# Fitting an antibody to the helical face of a NifU protein

Let's begin with the surface our antibody covers. It belongs to a Spiroplasma protein, the NIF system FeS cluster assembly NifU C-terminal domain-containing protein. Two helical stretches present isoleucine, leucine, valine and tyrosine side chains, with glutamines and glutamates among them, and neighboring loops complete the site.

Here is the target: MEIKELEQKVKDILDQLRVYVTQDGGDMEFVALKDRIVYIRLLGNCVGCGLTEITYKEGIESILFEEFPYDIDGVELIM

And here is the starting binder, an antibody Fv: VH: EVTLKESGPALVKPTQTLTLTCTFSGFSLSTPAFGAGWIRQPPGKALEWLANIDGGDDKYYNPSLKNRLTISKDTSKNQVVLTMTNMDPVDTATYYCARIILDFFLVWGQGTMVTVSS VL: DIQMTQSPSSLSASVGDRVTITCLASEDISVRLAWYQQKPGKAPKLLIYAASLLKSGVPSRFSGSGSGTDYTLTISSLQPEDFATYYCQQDYSLPWTFGGGTKVEIK

In silico complex, binder last:
């Protein structure tokens, strides 16, 4: 899959998954896709709440592994 | 690849306690984003959510089952365990465990049929 | 509790037909809805999550849509392997609840 196509598909999925974060009073944004790693930023309520951030990051990562098993190696939080 | 397998008795007598075990392969229960749950399906009927447990060891139960349920995890065995007390013939169903991601059931076990009769 | 009303309860259709199944929530569930396929004697299989996201490996003839209380699963061109029962599930609030199911039969 071409990188631009992959990036757009990842952005589309993340936009739809925002409903799980905004229900808790937070938000999420795509930052970058580089070297098969998706970088995201969590915003709003519970920013810096360690376990909550890890739960979102790993949940999103699991979904992206299911959707892009040969193109994505992980998800990382920025800031 | 994550797989789940239910194990437990096929036949239980009324009033007895049912214990079901879900064994995970390809995924560690030590993962912080861990989620697992139990769902049942009586023959020919719809699915009913029973309980779930998350990585923080928070537990959630279907209130319709009046505290008959206990869910726990054993990370050393990579297992999730459900107990259901005071079994009745109406509890006859196929019982599934499932991996939960963001509150939906991503991966299901094959299911185990439990018959409650004398 | 949020009640999920599925319709129709059953339907028969021919290979190649467009099939539409609806799921009505008793209150706004903010697109927090999943669709599952279950074949006889088998465990349910996730098709769609977040109302419209297709799970990896699910054929593109499956699609989901909706918002608020009204949600739809569409099979654009029914295939013989799509003979199954389909369930919706809301994940907006506990207790998580399922629709009553829609049995799809192929003529």
């Amino acid at each position: 899959m071409e990188i631009k196509e992959l990036e757009q598909k990842v952005k589309d999925i993340l936009d739809q998954l925002r409903v799980y974060v905004t229900q808790d009073g937070g938000d999420m944004e795509f930052v970058a896709l580089k070297d098969r790693i998706v970088y995201i930023r969590l915003l709003g309520n519970c920013v810096g709440c360690g376990l909550t951030e890890i739960t979102y990051k790993e949940g999103i990562e699991s979904i992206l592994f299911e959707e892009f098993p040969y193109d994505i190696d992980g998800v990382e939080l920025i800031m | 690849e994550v797989t789940l397998k239910e194990s437990g008795p096929a036949l239980v007598k009324p009033t007895q306690t049912l214990t079901l075990t879900c064994t995970f392969s390809g995924f560690s229960l030590s993962t912080p984003a861990f989620g697992a749950g139990w769902i049942r399906q009586p023959p020919g009927k719809a699915l009913e959510w029973l309980a779930n447990i998350d990585g923080g060891d928070d537990k959630y139960y279907n209130p319709s089952l009046k505290n008959r349920l206990t869910i726990s995890k054993d990370t050393s065995k990579n297992q999730v365990v459900l107990t259901m007390t005071n079994m009745d013939p109406v509890d006859t169903a196929t019982y599934y465990c499932a991996r939960i991601i963001l509150d939906f059931f991503l991966v299901w076990g094959q299911g185990t049929m439990v018959t409650v009769s004398s | 509790d949020i009640q999920m009303t599925q319709s129709p309860s059953s339907l028969s259709a021919s290979v190649g037909d467009r099939v539409t199944i609806t799921c009505l929530a008793s209150e706004d569930i903010s697109v927090r809805l999943a669709w599952y396929q279950q074949k006889p004697g088998k465990a349910p299989k996730l098709l769609i999550y977040a109302a419209s996201l297709l799970k990896s490996g699910v054929p593109s003839r499956f699609s989901g849509s909706g918002s608020g209380t009204d949600y739809t699963l569409t099979i654009s061109s029914l295939q013989p392997e799509d003979f199954a029962t389909y369930y919706c599930q809301q994940d907006y609030s506990l207790p998580w609840t399922f629709g009553g199911g829609t049995k799809v039969e192929i003529k």

The binder's heavy and light chain residues carry the prefixes H: and L:, while residues without a prefix belong to the target. Numbering runs sequentially along each chain. Nothing here has been measured; every structure and outcome is a computed prediction. In each trial, a script makes one or more swaps in the best design so far.

## Trial 1

We start with H:Leu102Ile/L:Tyr49Ile/L:Leu53Ser. H:Leu102, in CDR-H3, rests against Tyr20 and Ile63. The framework residue L:Tyr49 touches Leu17 and Ile63 and hydrogen-bonds to Glu67, while L:Leu53, in CDR-L2, covers Ile13, Gln16 and Leu17.

With the starting design as the baseline, these swaps lower predicted affinity, so we drop them. The new complex is too uncertain to read. Shrinking two light chain side chains may uncover hydrophobic surface, but we can't single out one swap.

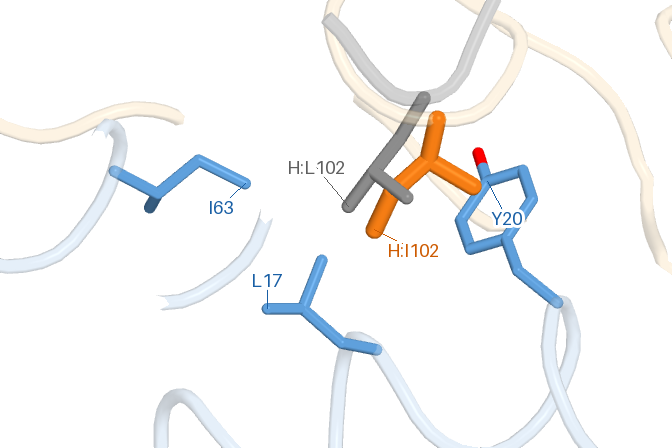
H:Leu102Ile near Leu17, Tyr20 and Ile63, with the old side chain in gray, the new in orange and target residues in blue. Only one of the repeated predictions is pictured each time, with dashes for its possible hydrogen bonds; a bond that most other predictions lack is treated as absent in the text.

## Trial 2

Next is L:Ser52Asp, at a CDR-L2 serine that hydrogen-bonds to Gln16.

Following this swap, predicted binding is reduced, and the serine stays. Without a reliable model of the complex, we have no contacts to explain why.

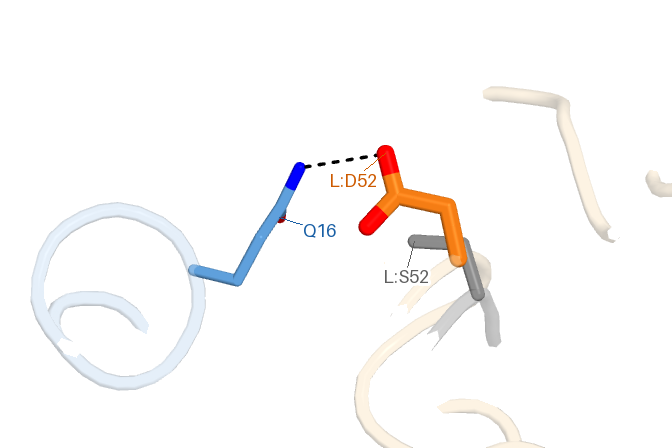
L:Ser52Asp beside the target's Gln16.

## Trial 3

Now consider H:Gly35Arg/L:Val31Phe/L:Tyr49His. The glycine, in CDR-H1, has no consistent target contact. The valine, in CDR-L1, touches Val19, and the tyrosine meets Leu17, Ile63 and Glu67.

The predicted effect on binding is favorable, and all three swaps go forward. H:Arg35 grazes Thr55, L:Phe31 stays on Val19, and L:His49 keeps only Ile63. Elsewhere, H:Leu102 gains Gly59, and H:Ala33 gains Ile54 while losing its backbone hydrogen bond to Glu58. The interface may be settling into a closer fit, though the credit belongs to the group.

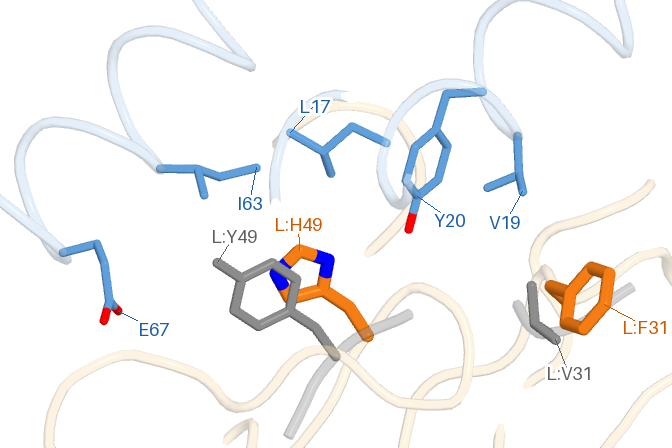
L:Val31Phe/L:Tyr49His with Leu17, Val19, Tyr20, Ile63 and Glu67.

## Trial 4

Here we have H:Pro32Phe/L:Phe31Ile/L:Arg32Gln. The CDR-H1 proline brushes Leu51, Ile54 and Glu58. In CDR-L1, L:Phe31 sits on Val19, and L:Arg32 lies against Val19 and Tyr20, hydrogen-bonding to Gln23 and the Val19 backbone.

This combination weakens predicted binding and is set aside. The new contacts are uncertain, but glutamine may lack the reach that lets arginine pack and hydrogen-bond at once. Either other swap could also contribute.

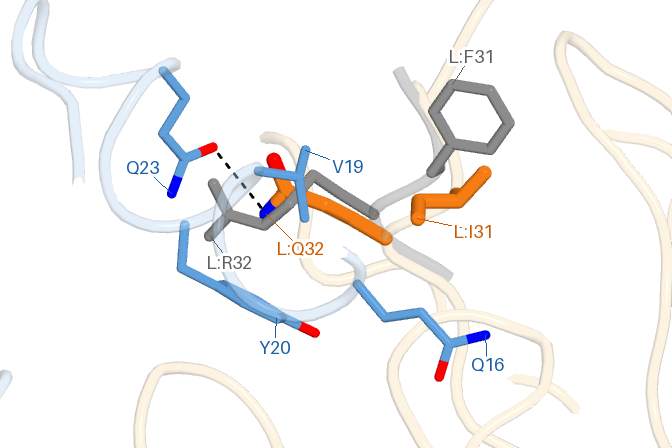
L:Phe31Ile/L:Arg32Gln with Gln16, Val19, Tyr20 and Gln23.

## Trial 5

Take H:Asp103Arg/L:Phe31Tyr/L:Ser52Thr. The aspartate, in CDR-H3, just reaches Tyr20, the phenylalanine contacts Val19, and the serine hydrogen-bonds to Gln16.

Following these swaps, the target is expected to be bound far worse than by the best design so far, so none is kept. No dependable placement emerges. Reversing a charge beside the hydrophobic residues of CDR-H3 is one possible cause, although this trial doesn't isolate it.

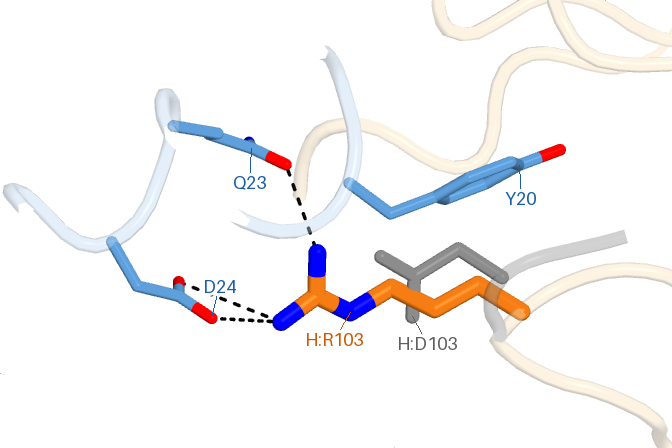
H:Asp103Arg near Tyr20, Gln23 and Asp24.

## Trial 6

H:Gly56Ile/H:Leu102Val/H:Asp103Trp stays within the heavy chain. The CDR-H2 glycine skims Leu51, the leucine lies against Tyr20, Tyr56 and Gly59, and the aspartate grazes Tyr20.

Modelled binding with these swaps worsens sharply, and we discard them. Again the structure is uncertain. Valine is shorter than leucine and branches next to the backbone, so it may fit poorly, but the added bulk at the other positions could matter too.

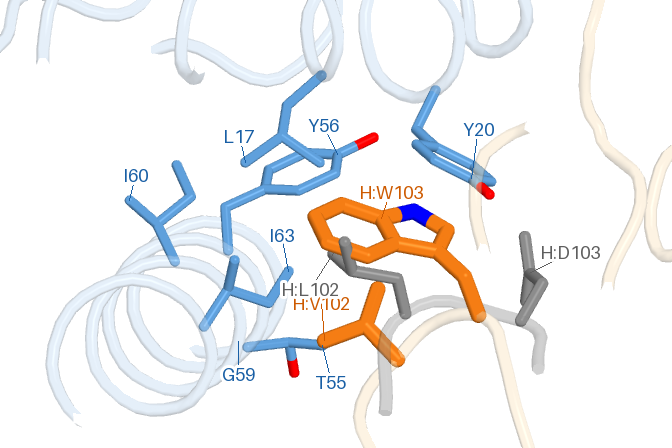
H:Leu102Val/H:Asp103Trp among target residues including Tyr20, Tyr56, Gly59 and Ile63.

## Trial 7

Back in CDR-L2, L:Leu53Phe replaces a leucine that currently touches Gln16 and Leu17.

Relative to the best design so far, this raises predicted affinity, and we keep it. The ring retains both contacts and adds Ile13 and Ile63. L:His49 also settles against Tyr20, while L:Ser52 loses its hydrogen bond to Gln16. The likely advantage is that a larger hydrophobic side chain spans both helices.

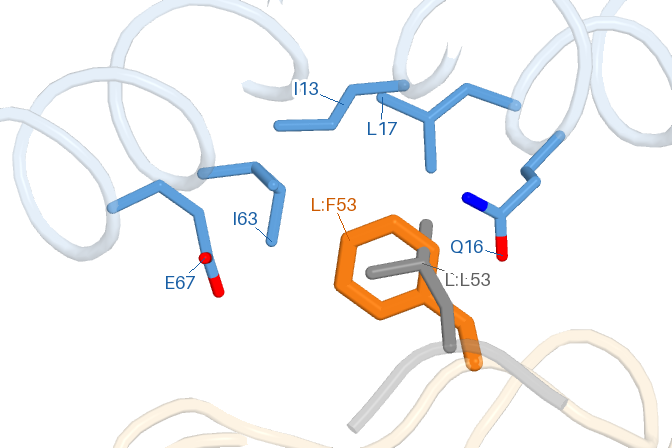
L:Leu53Phe with Ile13, Gln16, Leu17, Ile63 and Glu67.

## Trial 8

What about L:Arg32Tyr? This arginine lies along Val19 and Tyr20 and hydrogen-bonds to Gln23.

Following the swap, computed binding is greatly reduced, so arginine stays. We can't place the tyrosine reliably. A rigid, neutral ring probably cannot stand in for a flexible chain with a positive, hydrogen-bonding tip, especially on an acidic target. That would also fit the glutamine in trial 4.

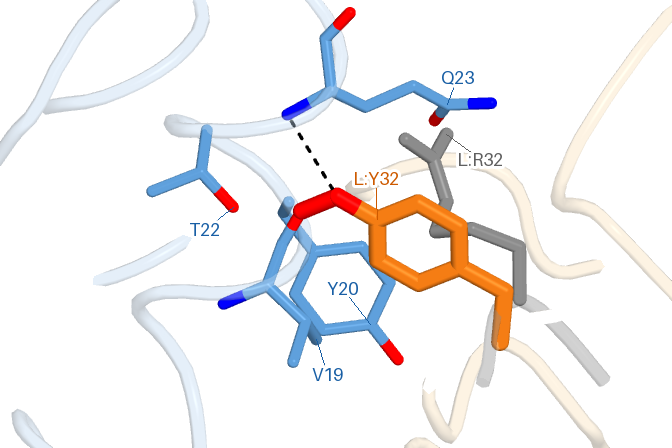
L:Arg32Tyr beside Val19, Tyr20, Thr22 and Gln23.

## Trial 9

Next comes H:Arg99Phe/L:Phe53Gly/L:Tyr92Trp. The CDR-H3 arginine brushes Ser62, and L:Phe53 covers Ile13, Gln16, Leu17 and Ile63. The CDR-L3 tyrosine rests on Gln23 and hydrogen-bonds to it through its own backbone.

The predicted effect is detrimental, and the set is dropped. H:Phe99 finds no lasting contact, L:Trp92 preserves both Gln23 interactions, and L:Gly53 merely grazes Gln16. L:His49 and L:Ala50 lose hydrogen bonds to Tyr20, although CDR-H3 gains some packing. Removing the ring that spans the helices is the likeliest cause, given trial 7.

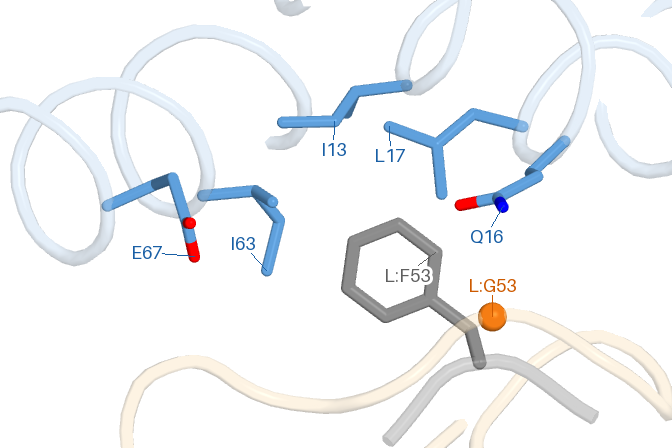
L:Phe53Gly with Ile13, Gln16, Leu17, Ile63 and Glu67.

## Trial 10

H:Asp103Phe changes the CDR-H3 aspartate, which at this point makes no consistent contact with the target.

The swap strengthens predicted binding and is carried forward. The phenylalanine lies against Tyr20 and Leu51, plausibly burying hydrophobic surface that a small, charged residue leaves unused. Arginine and tryptophan appear here in much poorer designs, but always with other swaps, so we can't judge them individually.

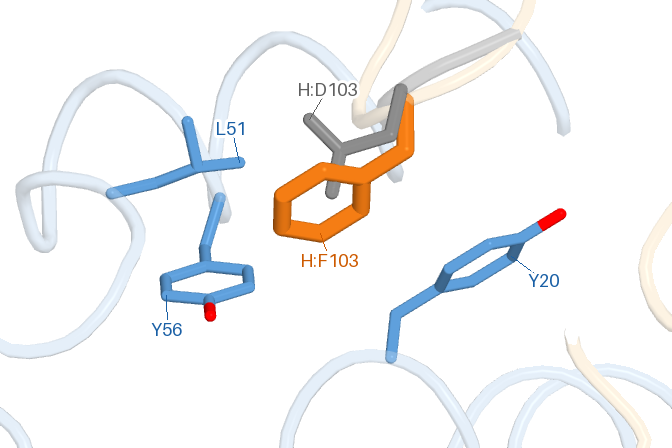
H:Asp103Phe near Tyr20, Leu51 and Tyr56.

## Trial 11

Over in CDR-H1, H:Pro32Ser replaces a proline in light contact with Ile54.

Following this swap, the target is expected to be bound about as well as before, and we stay with proline. Serine has no lasting contact, which suggests that the touch on Ile54 contributes little.

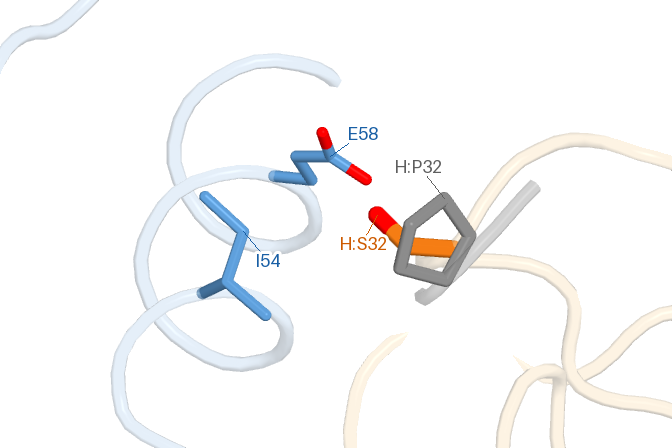
H:Pro32Ser near Ile54 and Glu58.

## Trial 12

We return to L:Ser52Asp, with the serine now only brushing Gln16.

Predicted binding with this swap roughly holds, and it isn't adopted. The aspartate hydrogen-bonds to Gln16, a gain perhaps offset by the cost of stripping water from a charge. In trial 2 the same swap is harmful, possibly because there the serine has a hydrogen bond of its own to lose.

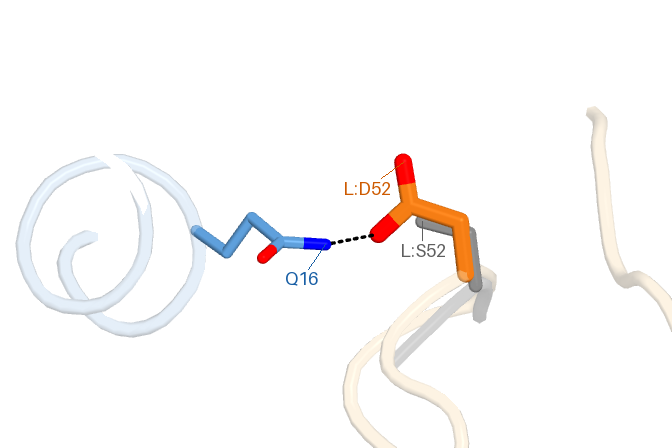
L:Ser52Asp next to Gln16.

## Trial 13

L:Tyr92Phe removes the hydroxyl from the CDR-L3 residue that rests on Gln23 and hydrogen-bonds to it.

This keeps predicted affinity near baseline, and tyrosine remains. Both interactions survive, as they do with tryptophan in trial 9. Since the hydrogen bond comes from the binder's backbone, the hydroxyl appears dispensable.

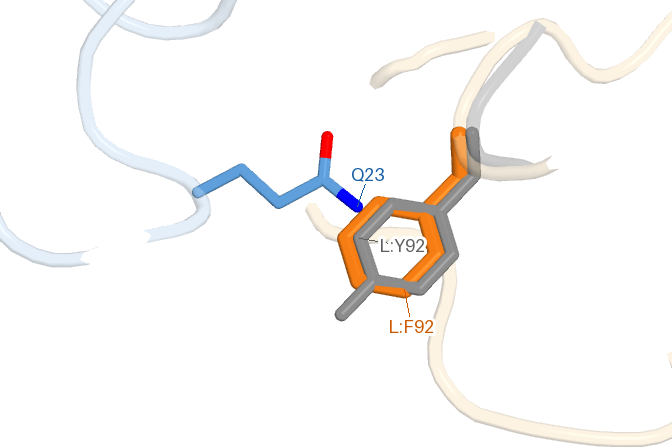
L:Tyr92Phe beside Gln23.

## Trial 14

Now take L:Ser30Phe, at a CDR-L1 serine that skims Val19.

Following the swap, computed binding is essentially unaltered, so we keep serine. Phenylalanine also only skims Val19. This position probably lies too near the rim for extra bulk to be buried.

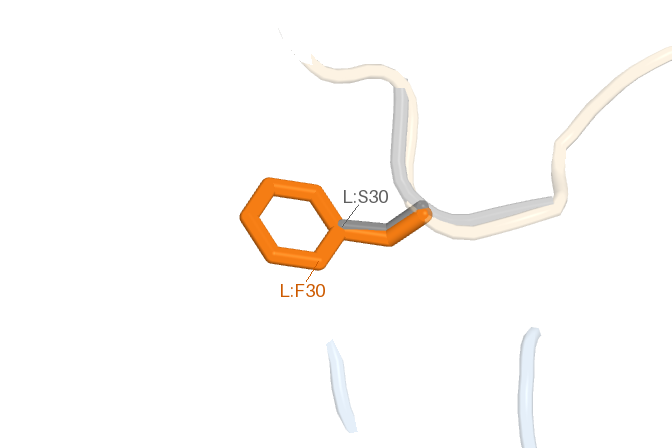
L:Ser30Phe, with no target residue close enough to be drawn.

## Trial 15

H:Phe104Leu changes a CDR-H3 ring that touches both Tyr20 and Ile63.

The modelled effect on binding is detrimental, and phenylalanine stays. Leucine holds on to Tyr20 but loses Ile63. Although still hydrophobic, it seems too small to bridge the two helices.

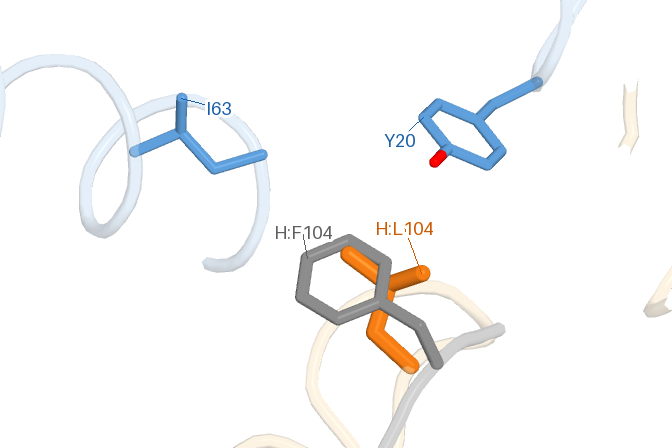
H:Phe104Leu with Tyr20 and Ile63.

## Trial 16

Here is H:Leu102Ile on its own. The leucine sits against Tyr20, Tyr56 and Gly59.

This swap greatly weakens predicted binding and is discarded. Isoleucine touches the same residues, while H:Arg35 loses its packing against Thr55, so the contacts hardly explain such a large drop. Branching next to the backbone may disturb the loop's fit, which would agree with the isoleucine and valine in trials 1 and 6.

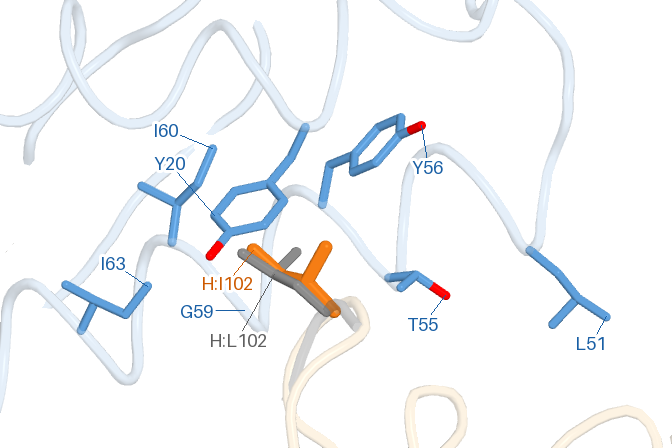
H:Leu102Ile among target residues including Tyr20, Thr55, Tyr56 and Gly59.

## Trial 17

Consider H:Arg35Lys/H:Leu106Ser/L:Ala50Tyr. The arginine lies on Leu51 and Thr55, and the CDR-H3 leucine grazes Ser62. The CDR-L2 alanine touches Tyr20 and makes a backbone hydrogen bond to it.

Following these swaps, the target is predicted to be bound far worse, and none is kept. Neither H:Lys35 nor H:Ser106 holds a contact. L:Tyr50 meets Val19, Tyr20 and Gln23, hydrogen-bonding to the last, and other hydrogen bonds appear at Ser62 and Gln23. Yet L:Phe31 and L:Arg32 lose Val19, and H:Phe104 loses Ile63. The tyrosine may wedge its neighbors away, though we can't separate that from the heavy chain losses.

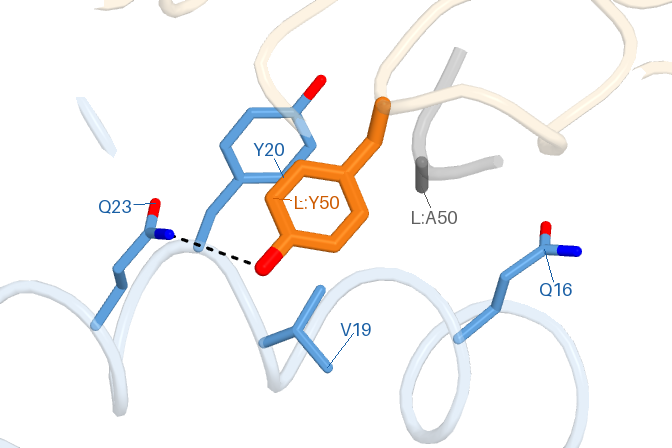
L:Ala50Tyr with Gln16, Val19, Tyr20 and Gln23.

## The final design

The overall best design carries H:Gly35Arg/H:Asp103Phe/L:Val31Phe/L:Tyr49His/L:Leu53Phe, from trials 3, 7 and 10. It is predicted to bind far better than the start, and its interface is modelled with confidence.

Here is its sequence: VH: EVTLKESGPALVKPTQTLTLTCTFSGFSLSTPAFRAGWIRQPPGKALEWLANIDGGDDKYYNPSLKNRLTISKDTSKNQVVLTMTNMDPVDTATYYCARIILFFFLVWGQGTMVTVSS VL: DIQMTQSPSSLSASVGDRVTITCLASEDISFRLAWYQQKPGKAPKLLIHAASFLKSGVPSRFSGSGSGTDYTLTISSLQPEDFATYYCQQDYSLPWTFGGGTKVEIK

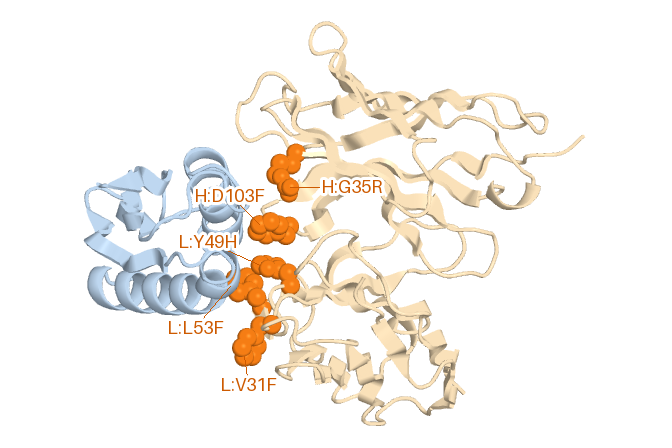
The final complex, with the target in pale blue, the binder in pale orange and side chains that differ from the start as orange spheres.

## What this target wants

The predictions favor hydrophobic side chains that bridge the two sides of the site. Phenylalanine does this three times: L:Phe53 reaches from Ile13 and Leu17 to Ile63, H:Phe103 links Tyr20 with Leu51, and H:Phe104 links Tyr20 with Ile63. Each is supported by a single-swap comparison. At H:Leu102, against Tyr20, Tyr56 and Gly59, they favor leucine's particular shape.

Around that core, the favored design pairs packing with hydrogen bonds. L:His49 and the backbone of the small L:Ala50 bond to Tyr20, while the long L:Arg32 and the backbone of L:Tyr92 bond to Gln23. L:Phe31 covers Val19 and H:Arg35 reaches Leu51 and Thr55, though neither is tested alone. Glu66 forms a salt bridge with L:Lys55 and a backbone hydrogen bond with L:Ser56, two positions that no trial varies.

The swaps tried singly at H:Pro32, L:Ser30, L:Ser52 and L:Tyr92 offer no predicted gain. The predictions argue against shrinking the bridging rings, putting isoleucine or valine in place of H:Leu102, or giving up L:Arg32, and more tentatively against adding bulk at L:Ala50.